Engineer: The binder covers a strand of the target, along with the neighbouring loops and helices. That target is cobalt-precorrin 5A hydrolase from Nocardia, and the binder is a nanobody, numbered sequentially rather than by an antibody scheme.

Target: MTDSRASLDRVAVGIGLRPGTTADRIVRAVEEVVGQYRIACLATLDTRAAEPEVRAAAAILGVALLGFTAEELSAVEVAHSSPRTESAVGTPSVAESAALLAGNGESVCGRTIVDGIVVAVAYADPI

Starting nanobody: EVQLVESGGGLVQPGGSLTLSCAASGSTDGIFQMAWYRQAPGKKRELVADIGLLGRTFYMDSVKGRFTISRDNAKNSVYLQMNSLRAEDTAVYYCAAYQQLSLRHLIEHWGQGTLVTVSS

The two are predicted to dock like this:
Amino acid sequence: MTDSRASLDRVAVGIGLRPGTTADRIVRAVEEVVGQYRIACLATLDTRAAEPEVRAAAAILGVALLGFTAEELSAVEVAHSSPRTESAVGTPSVAESAALLAGNGESVCGRTIVDGIVVAVAYADPI
Amino acid sequence: EVQLVESGGGLVQPGGSLTLSCAASGSTDGIFQMAWYRQAPGKKRELVADIGLLGRTFYMDSVKGRFTISRDNAKNSVYLQMNSLRAEDTAVYYCAAYQQLSLRHLIEHWGQGTLVTVSS
Repeated sequence: MTDSRASLDRVAVGIGLRPGTTADRIVRAVEEVVGQYRIACLATLDTRAAEPEVRAAAAILGVALLGFTAEELSAVEVAHSSPRTESAVGTPSVAESAALLAGNGESVCGRTIVDGIVVAVAYADPI
Repeated sequence: EVQLVESGGGLVQPGGSLTLSCAASGSTDGIFQMAWYRQAPGKKRELVADIGLLGRTFYMDSVKGRFTISRDNAKNSVYLQMNSLRAEDTAVYYCAAYQQLSLRHLIEHWGQGTLVTVSS
């Protein structure tokens, strides 16, 4: 990383949500947490990624939608369960694990809840 | 696969305007975002603006209010209207397209670049 990317950094956004959460609520929650960062992708559990409203939220945001299996998310939680991550804030949620998997493994913002939607943000590699 | 063809670069005076165009052809299903990047001599390539399939845009701070990105989905094309050009906008401008083939398979595509020179 040789360039300053503070205003242009891309982030992977992980979400955890109840089935049937509307696209507008998802978009609003993501935008509130992400702020000025450029979004590279939205990520969540594969069964949530299959829902029409979640797909619509990604389309509105103009980003890829990544879906991870429960096994993949669990493996990230175990492999990434460094003392700093788990001991400080407890066990990573789906949102946190999905963000780390979709990103480069470095958290920007851990678990944040907006309107019942869990949002987590990780730095993404440049595409 | 996917080919990006850029046009519209050239020499322009400070304060002038240019429109860059980029057309995507080939297997374009799944393209969800298109973008303009630029690279000045001796500098890293940087995002100028991007635009999603449904029209959501993002701009770097230094071009906000001067540049406008737009797309024509029927033509698989993206445009960058550049107004109030400054010497620091001099760069090779690259079109990029981001394609998702599956929930786990993303591809990025790049054009060859078009030179914009802002000089009196």

Analyst: Every structure and binding outcome here comes from a computed prediction, not a measurement. Each mutant is built on the best design so far, the incumbent, and compared with it.

Engineer: In CDR3, L103 rests against the target's A49, L65 and G67. What does L103→E do?

Analyst: It is predicted to be neutral, so leucine stays. Glutamate only grazes target L65 and L66, which suggests that the leucine's packing is dispensable.

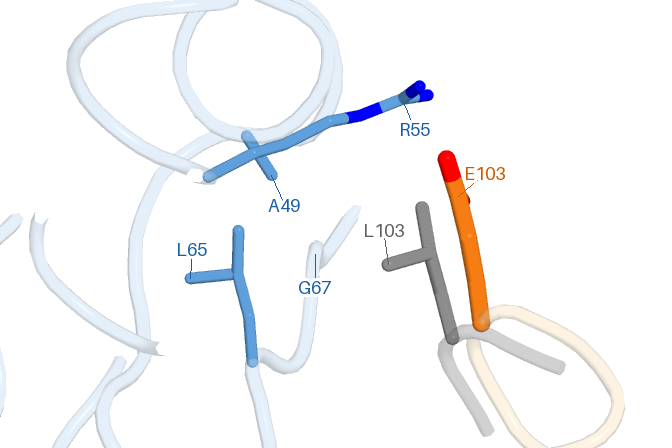
L103→E near target A49, R55, L65 and G67, with the old side chain gray, the new one orange and target residues blue. Only one of the repeated predictions is pictured each time, with dashes for its possible hydrogen bonds; the description keeps to bonds found in a majority of the models.

Engineer: R56 in CDR2 forms a salt bridge with target E31 and leans on L61. What about R56→W?

Analyst: That is expected to hurt badly. The model finds no reliable placement for the nanobody, perhaps because tryptophan adds bulk and cannot pair with the acid.

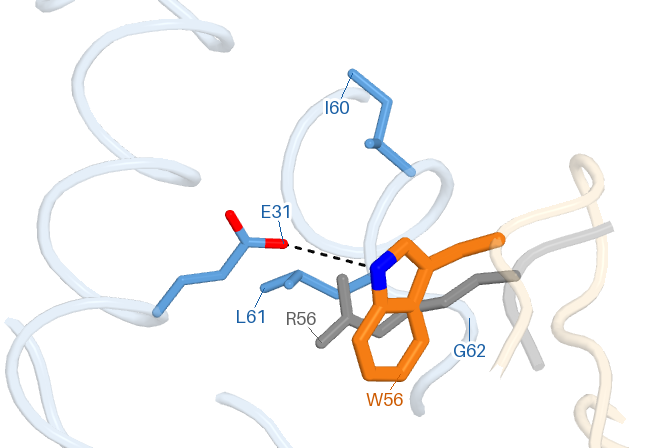
R56→W beside target E31 and L61.

Engineer: G52, also in CDR2, just brushes target G62. How does G52→N fare?

Analyst: It is a far poorer predicted binder, with no dependable pose. Glycine may sit too close to the target to leave room for a side chain.

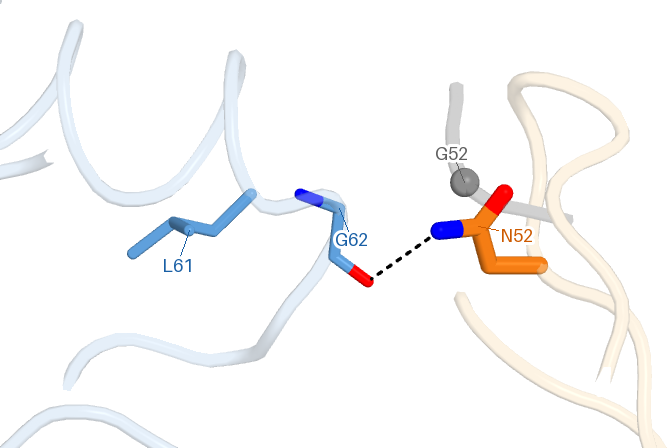
G52→N with target L61 and G62.

Engineer: CDR1's F32 lies against target V63 and A64. And F32→L?

Analyst: The mutant is much less likely to bind, by the model. Its position on the target is uncertain. Leucine is still hydrophobic, so the flat ring's shape probably matters.

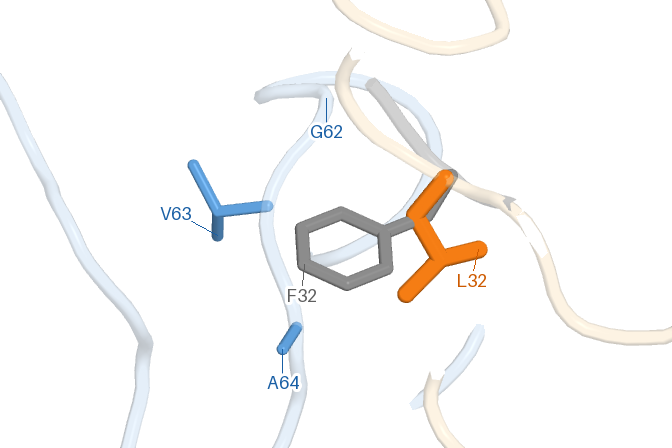
F32→L near target V63 and A64.

Engineer: In CDR3, Q100 touches target A64 and hydrogen-bonds to the L65 backbone, while L106 covers target A64 and L66. What comes of Q100→D + L106→V?

Analyst: The pair is predicted to be strongly deleterious, and no trustworthy complex emerges. Both shorter side chains may fall short of the strand, but their effects cannot be separated.

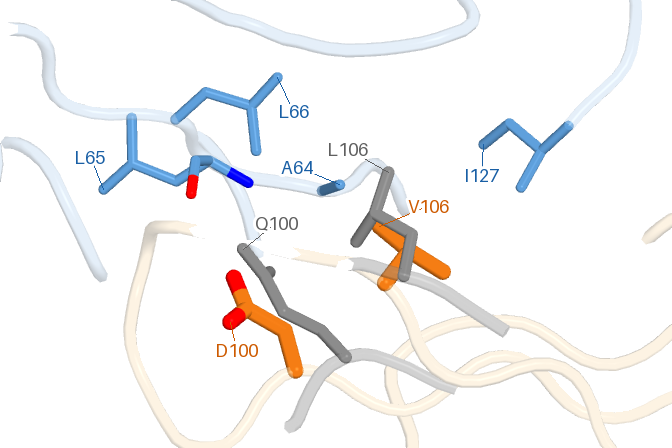
Q100→D + L106→V alongside target A64, L65 and L66.

Engineer: Back at F32, over target V63 and A64, what does F32→H give?

Analyst: A much poorer predicted binder, without a settled pose. Histidine is aromatic, but may be too small or polar for this patch.

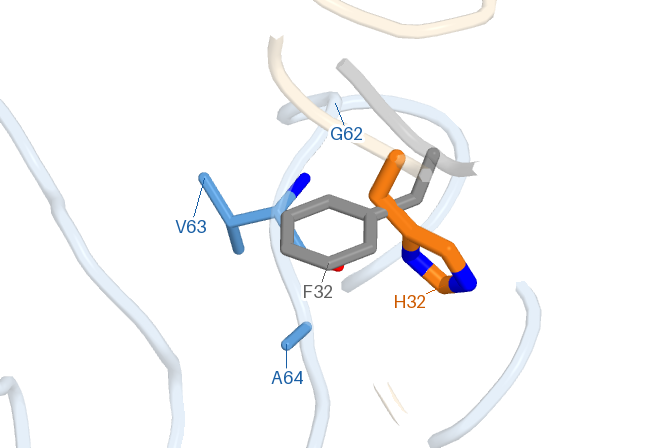
F32→H beside target V63 and A64.

Engineer: R104 in CDR3 lies on target F68 and forms a salt bridge with E72. How about R104→I?

Analyst: It is expected to hurt. No contacts can be assigned with confidence, though losing the charge that pairs with E72 is a likely cause.

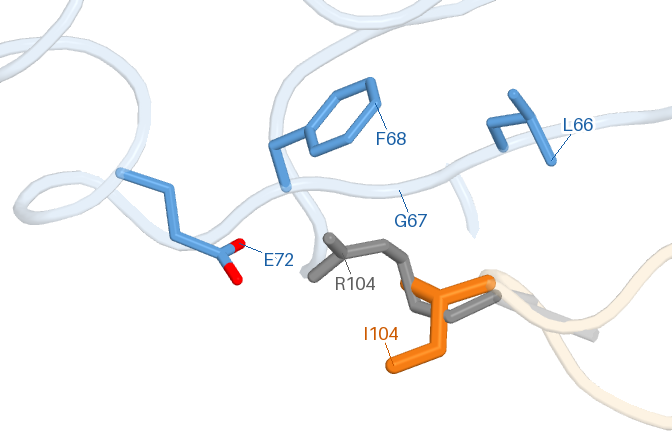
R104→I with target F68 and E72.

Engineer: And R104→L, replacing that same partner of target F68 and E72?

Analyst: By the model, this one is far less likely to bind. Its placement is also unresolved, so a hydrophobic chain alone seems no substitute for arginine.

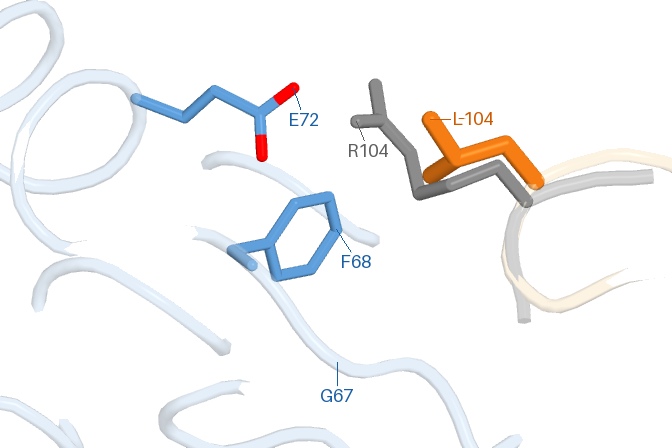
R104→L near target G67, F68 and E72.

Engineer: What does F32→Y do at the contact with target V63 and A64?

Analyst: It is predicted to be beneficial, and this mutant becomes the incumbent. Tyrosine touches the same two residues. Keeping the six-membered ring plausibly preserves the fit, but the contacts do not explain the gain.

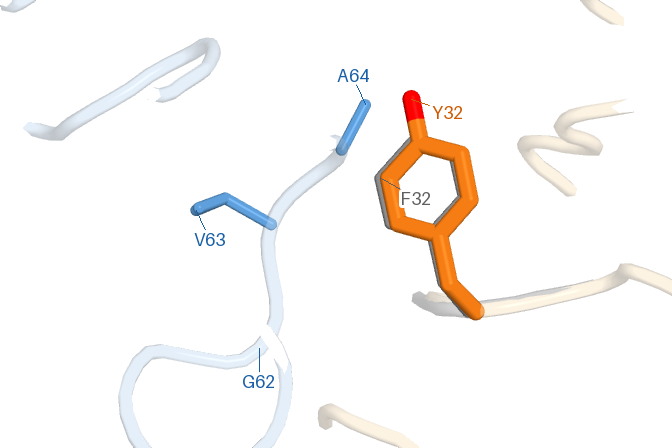
F32→Y against target V63 and A64.

Engineer: F58 in CDR2 rests on target R38. What happens with F58→R?

Analyst: That is expected to hurt greatly. Arginine only skims target R38 and I39, the nanobody shifts, and its L103 loses both packing against target A49 and a backbone hydrogen bond with G67. Repulsion between the two arginines may be responsible.

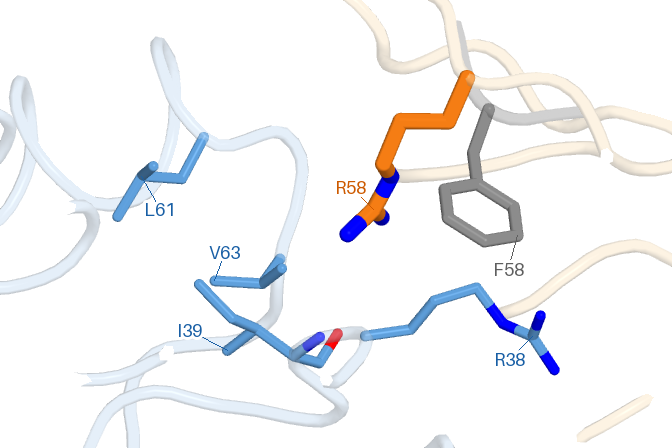
F58→R beside target R38 and I39.

Engineer: CDR2's D50 forms a salt bridge with that same R38. What about D50→W?

Analyst: The mutant is a far poorer predicted binder, with no credible pose. A bulky neutral ring probably crowds R38 while removing its charge partner.

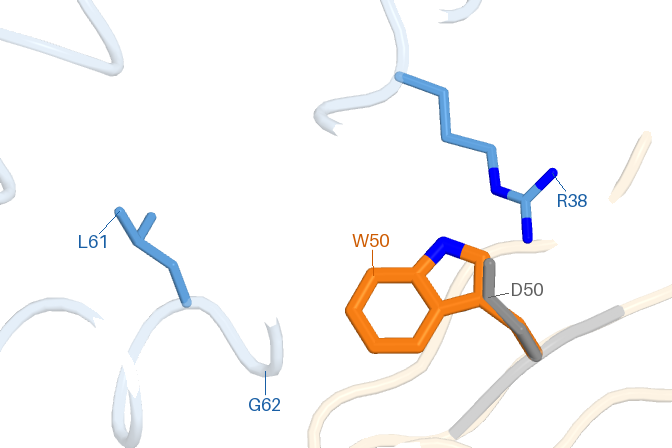
D50→W laid onto the earlier design's pose, near target R38, L61 and G62.

Engineer: L54 in CDR2 meets A59 and I60 on a target helix. How does L54→I compare?

Analyst: It is predicted to be strongly deleterious. Isoleucine reaches the same residues, so the contacts offer no explanation. Branching nearer the backbone might fit less well.

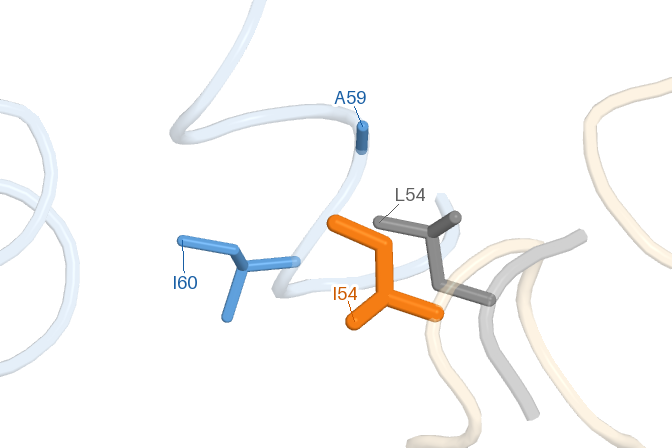
L54→I with target A59 and I60.

Engineer: Q33 in CDR1 hydrogen-bonds to the backbone of target G62. What does Q33→E do?

Analyst: It is expected to make little difference and is not kept. Glutamate forms salt bridges with target R10 and R38, while the binder's L103 loses its backbone bond to target G67. Gains and losses may cancel.

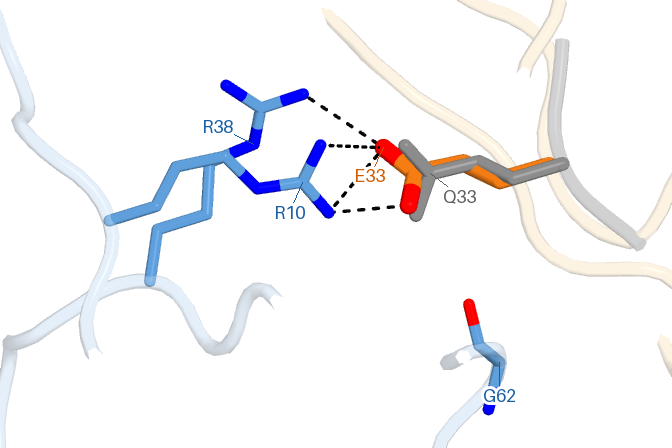
Q33→E among target R10, R38 and G62.

Engineer: And Q33→K, at that same bond to target G62?

Analyst: This mutant is more likely to bind, by the model, so K33 joins Y32 in the incumbent. Lysine sits near target R38, where like charges would ordinarily repel, leaving the gain unexplained.

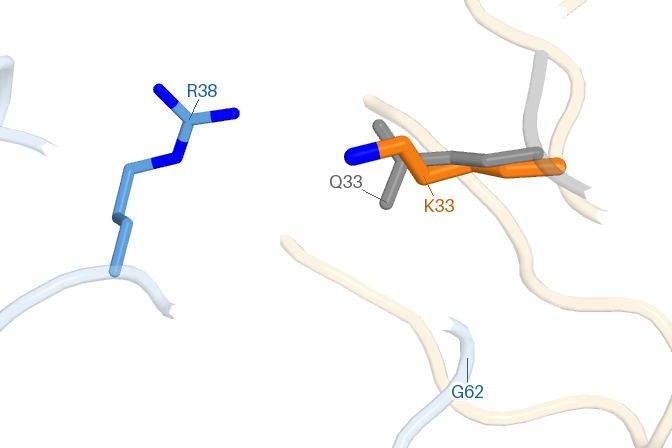
Q33→K near target R38 and G62.

Engineer: Y32 covers target V63 and A64, and L54 covers target A59 and I60. What of Y32→I + L54→W?

Analyst: Together they are expected to hurt severely, and the complex has no reliable arrangement. Losing the ring at 32, crowding the helix from 54, or both could account for it.

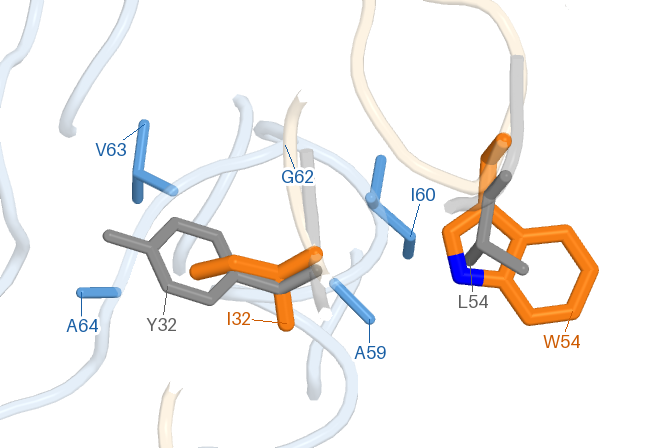
Y32→I + L54→W with target A59, I60, V63 and A64.

Engineer: G52 still makes only glancing contact with target G62. How does G52→N fare on this incumbent?

Analyst: Again it is much less likely to bind, by the model, and cannot be placed with confidence. The edits at 32 and 33 apparently open no room here.

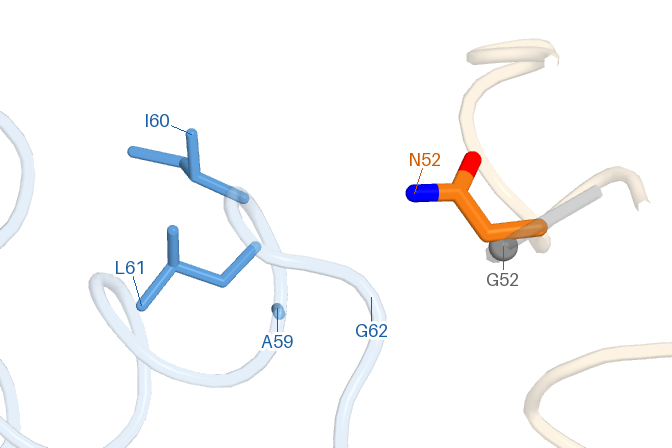
G52→N beside target A59, I60, L61 and G62.

Engineer: R56 pairs with target E31 and touches L61. The binder's L103 contacts target A49, L65 and G67, with a backbone bond to G67. What about R56→K + L103→Q?

Analyst: That makes a better predicted binder, and both edits carry forward. Lysine keeps the salt bridge and the L61 contact. Glutamine hydrogen-bonds to the backbone of target D46 and lies against D46 and G67. That new bond may contribute, but neither edit is assessed alone.

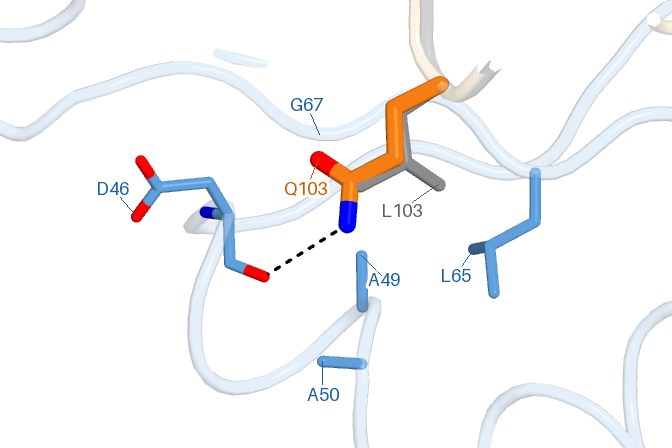
L103→Q near target D46, A49, L65 and G67.

Engineer: So K56 meets target E31 and L61, and Q103 meets target D46 and G67. What does K56→L + Q103→N do?

Analyst: The pair is predicted to be deleterious and is dropped. Leucine retains the L61 contact without the salt bridge, while the shorter asparagine touches G67 and bonds to its backbone instead of D46's. Either change could be responsible.

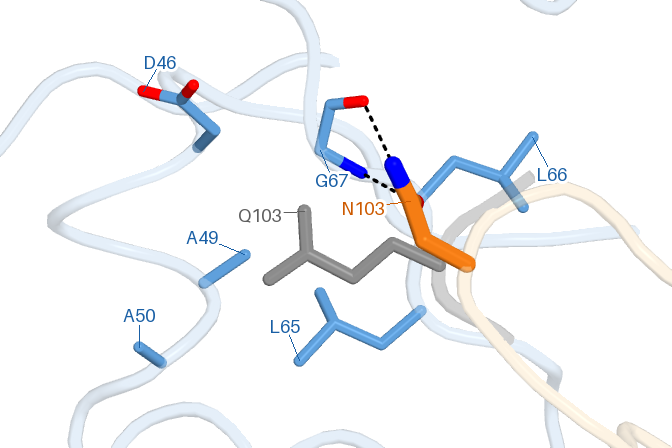
Q103→N beside target D46 and G67.

Engineer: Which design comes out best overall?

Analyst: The one carrying F32→Y + Q33→K + R56→K + L103→Q. It is a far better predicted binder than the start, with a confidently modelled interface.

Its sequence: EVQLVESGGGLVQPGGSLTLSCAASGSTDGIYKMAWYRQAPGKKRELVADIGLLGKTFYMDSVKGRFTISRDNAKNSVYLQMNSLRAEDTAVYYCAAYQQLSQRHLIEHWGQGTLVTVSS

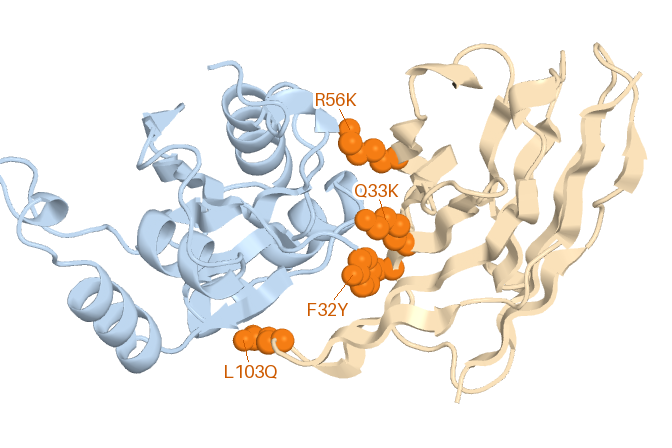
The whole final complex, with the target pale blue, the binder pale orange and side chains that differ from the start as orange spheres.

Engineer: What does this target want from a binder?

Analyst: The predictions favor a six-membered aromatic ring at binder position 32, preferably tyrosine, over target V63 and A64. In CDR2, they favor D50 and F58 around target R38, glycine at 52, and leucine at 54 against the helix. Positive side chains at 56 and 104 suit target E31 and E72, respectively. Lysine is preferred at 33, for no evident structural reason.

In CDR3, Q100 and L106 follow the target strand, and Q103 reaches the target's D46 backbone, though support for these three comes from paired edits. The predictions argue against hydrophobic replacements for the salt-bridging residues, arginine at 58, asparagine at 52 and smaller side chains at 32. Even isoleucine for leucine at 54 is expected to hurt badly.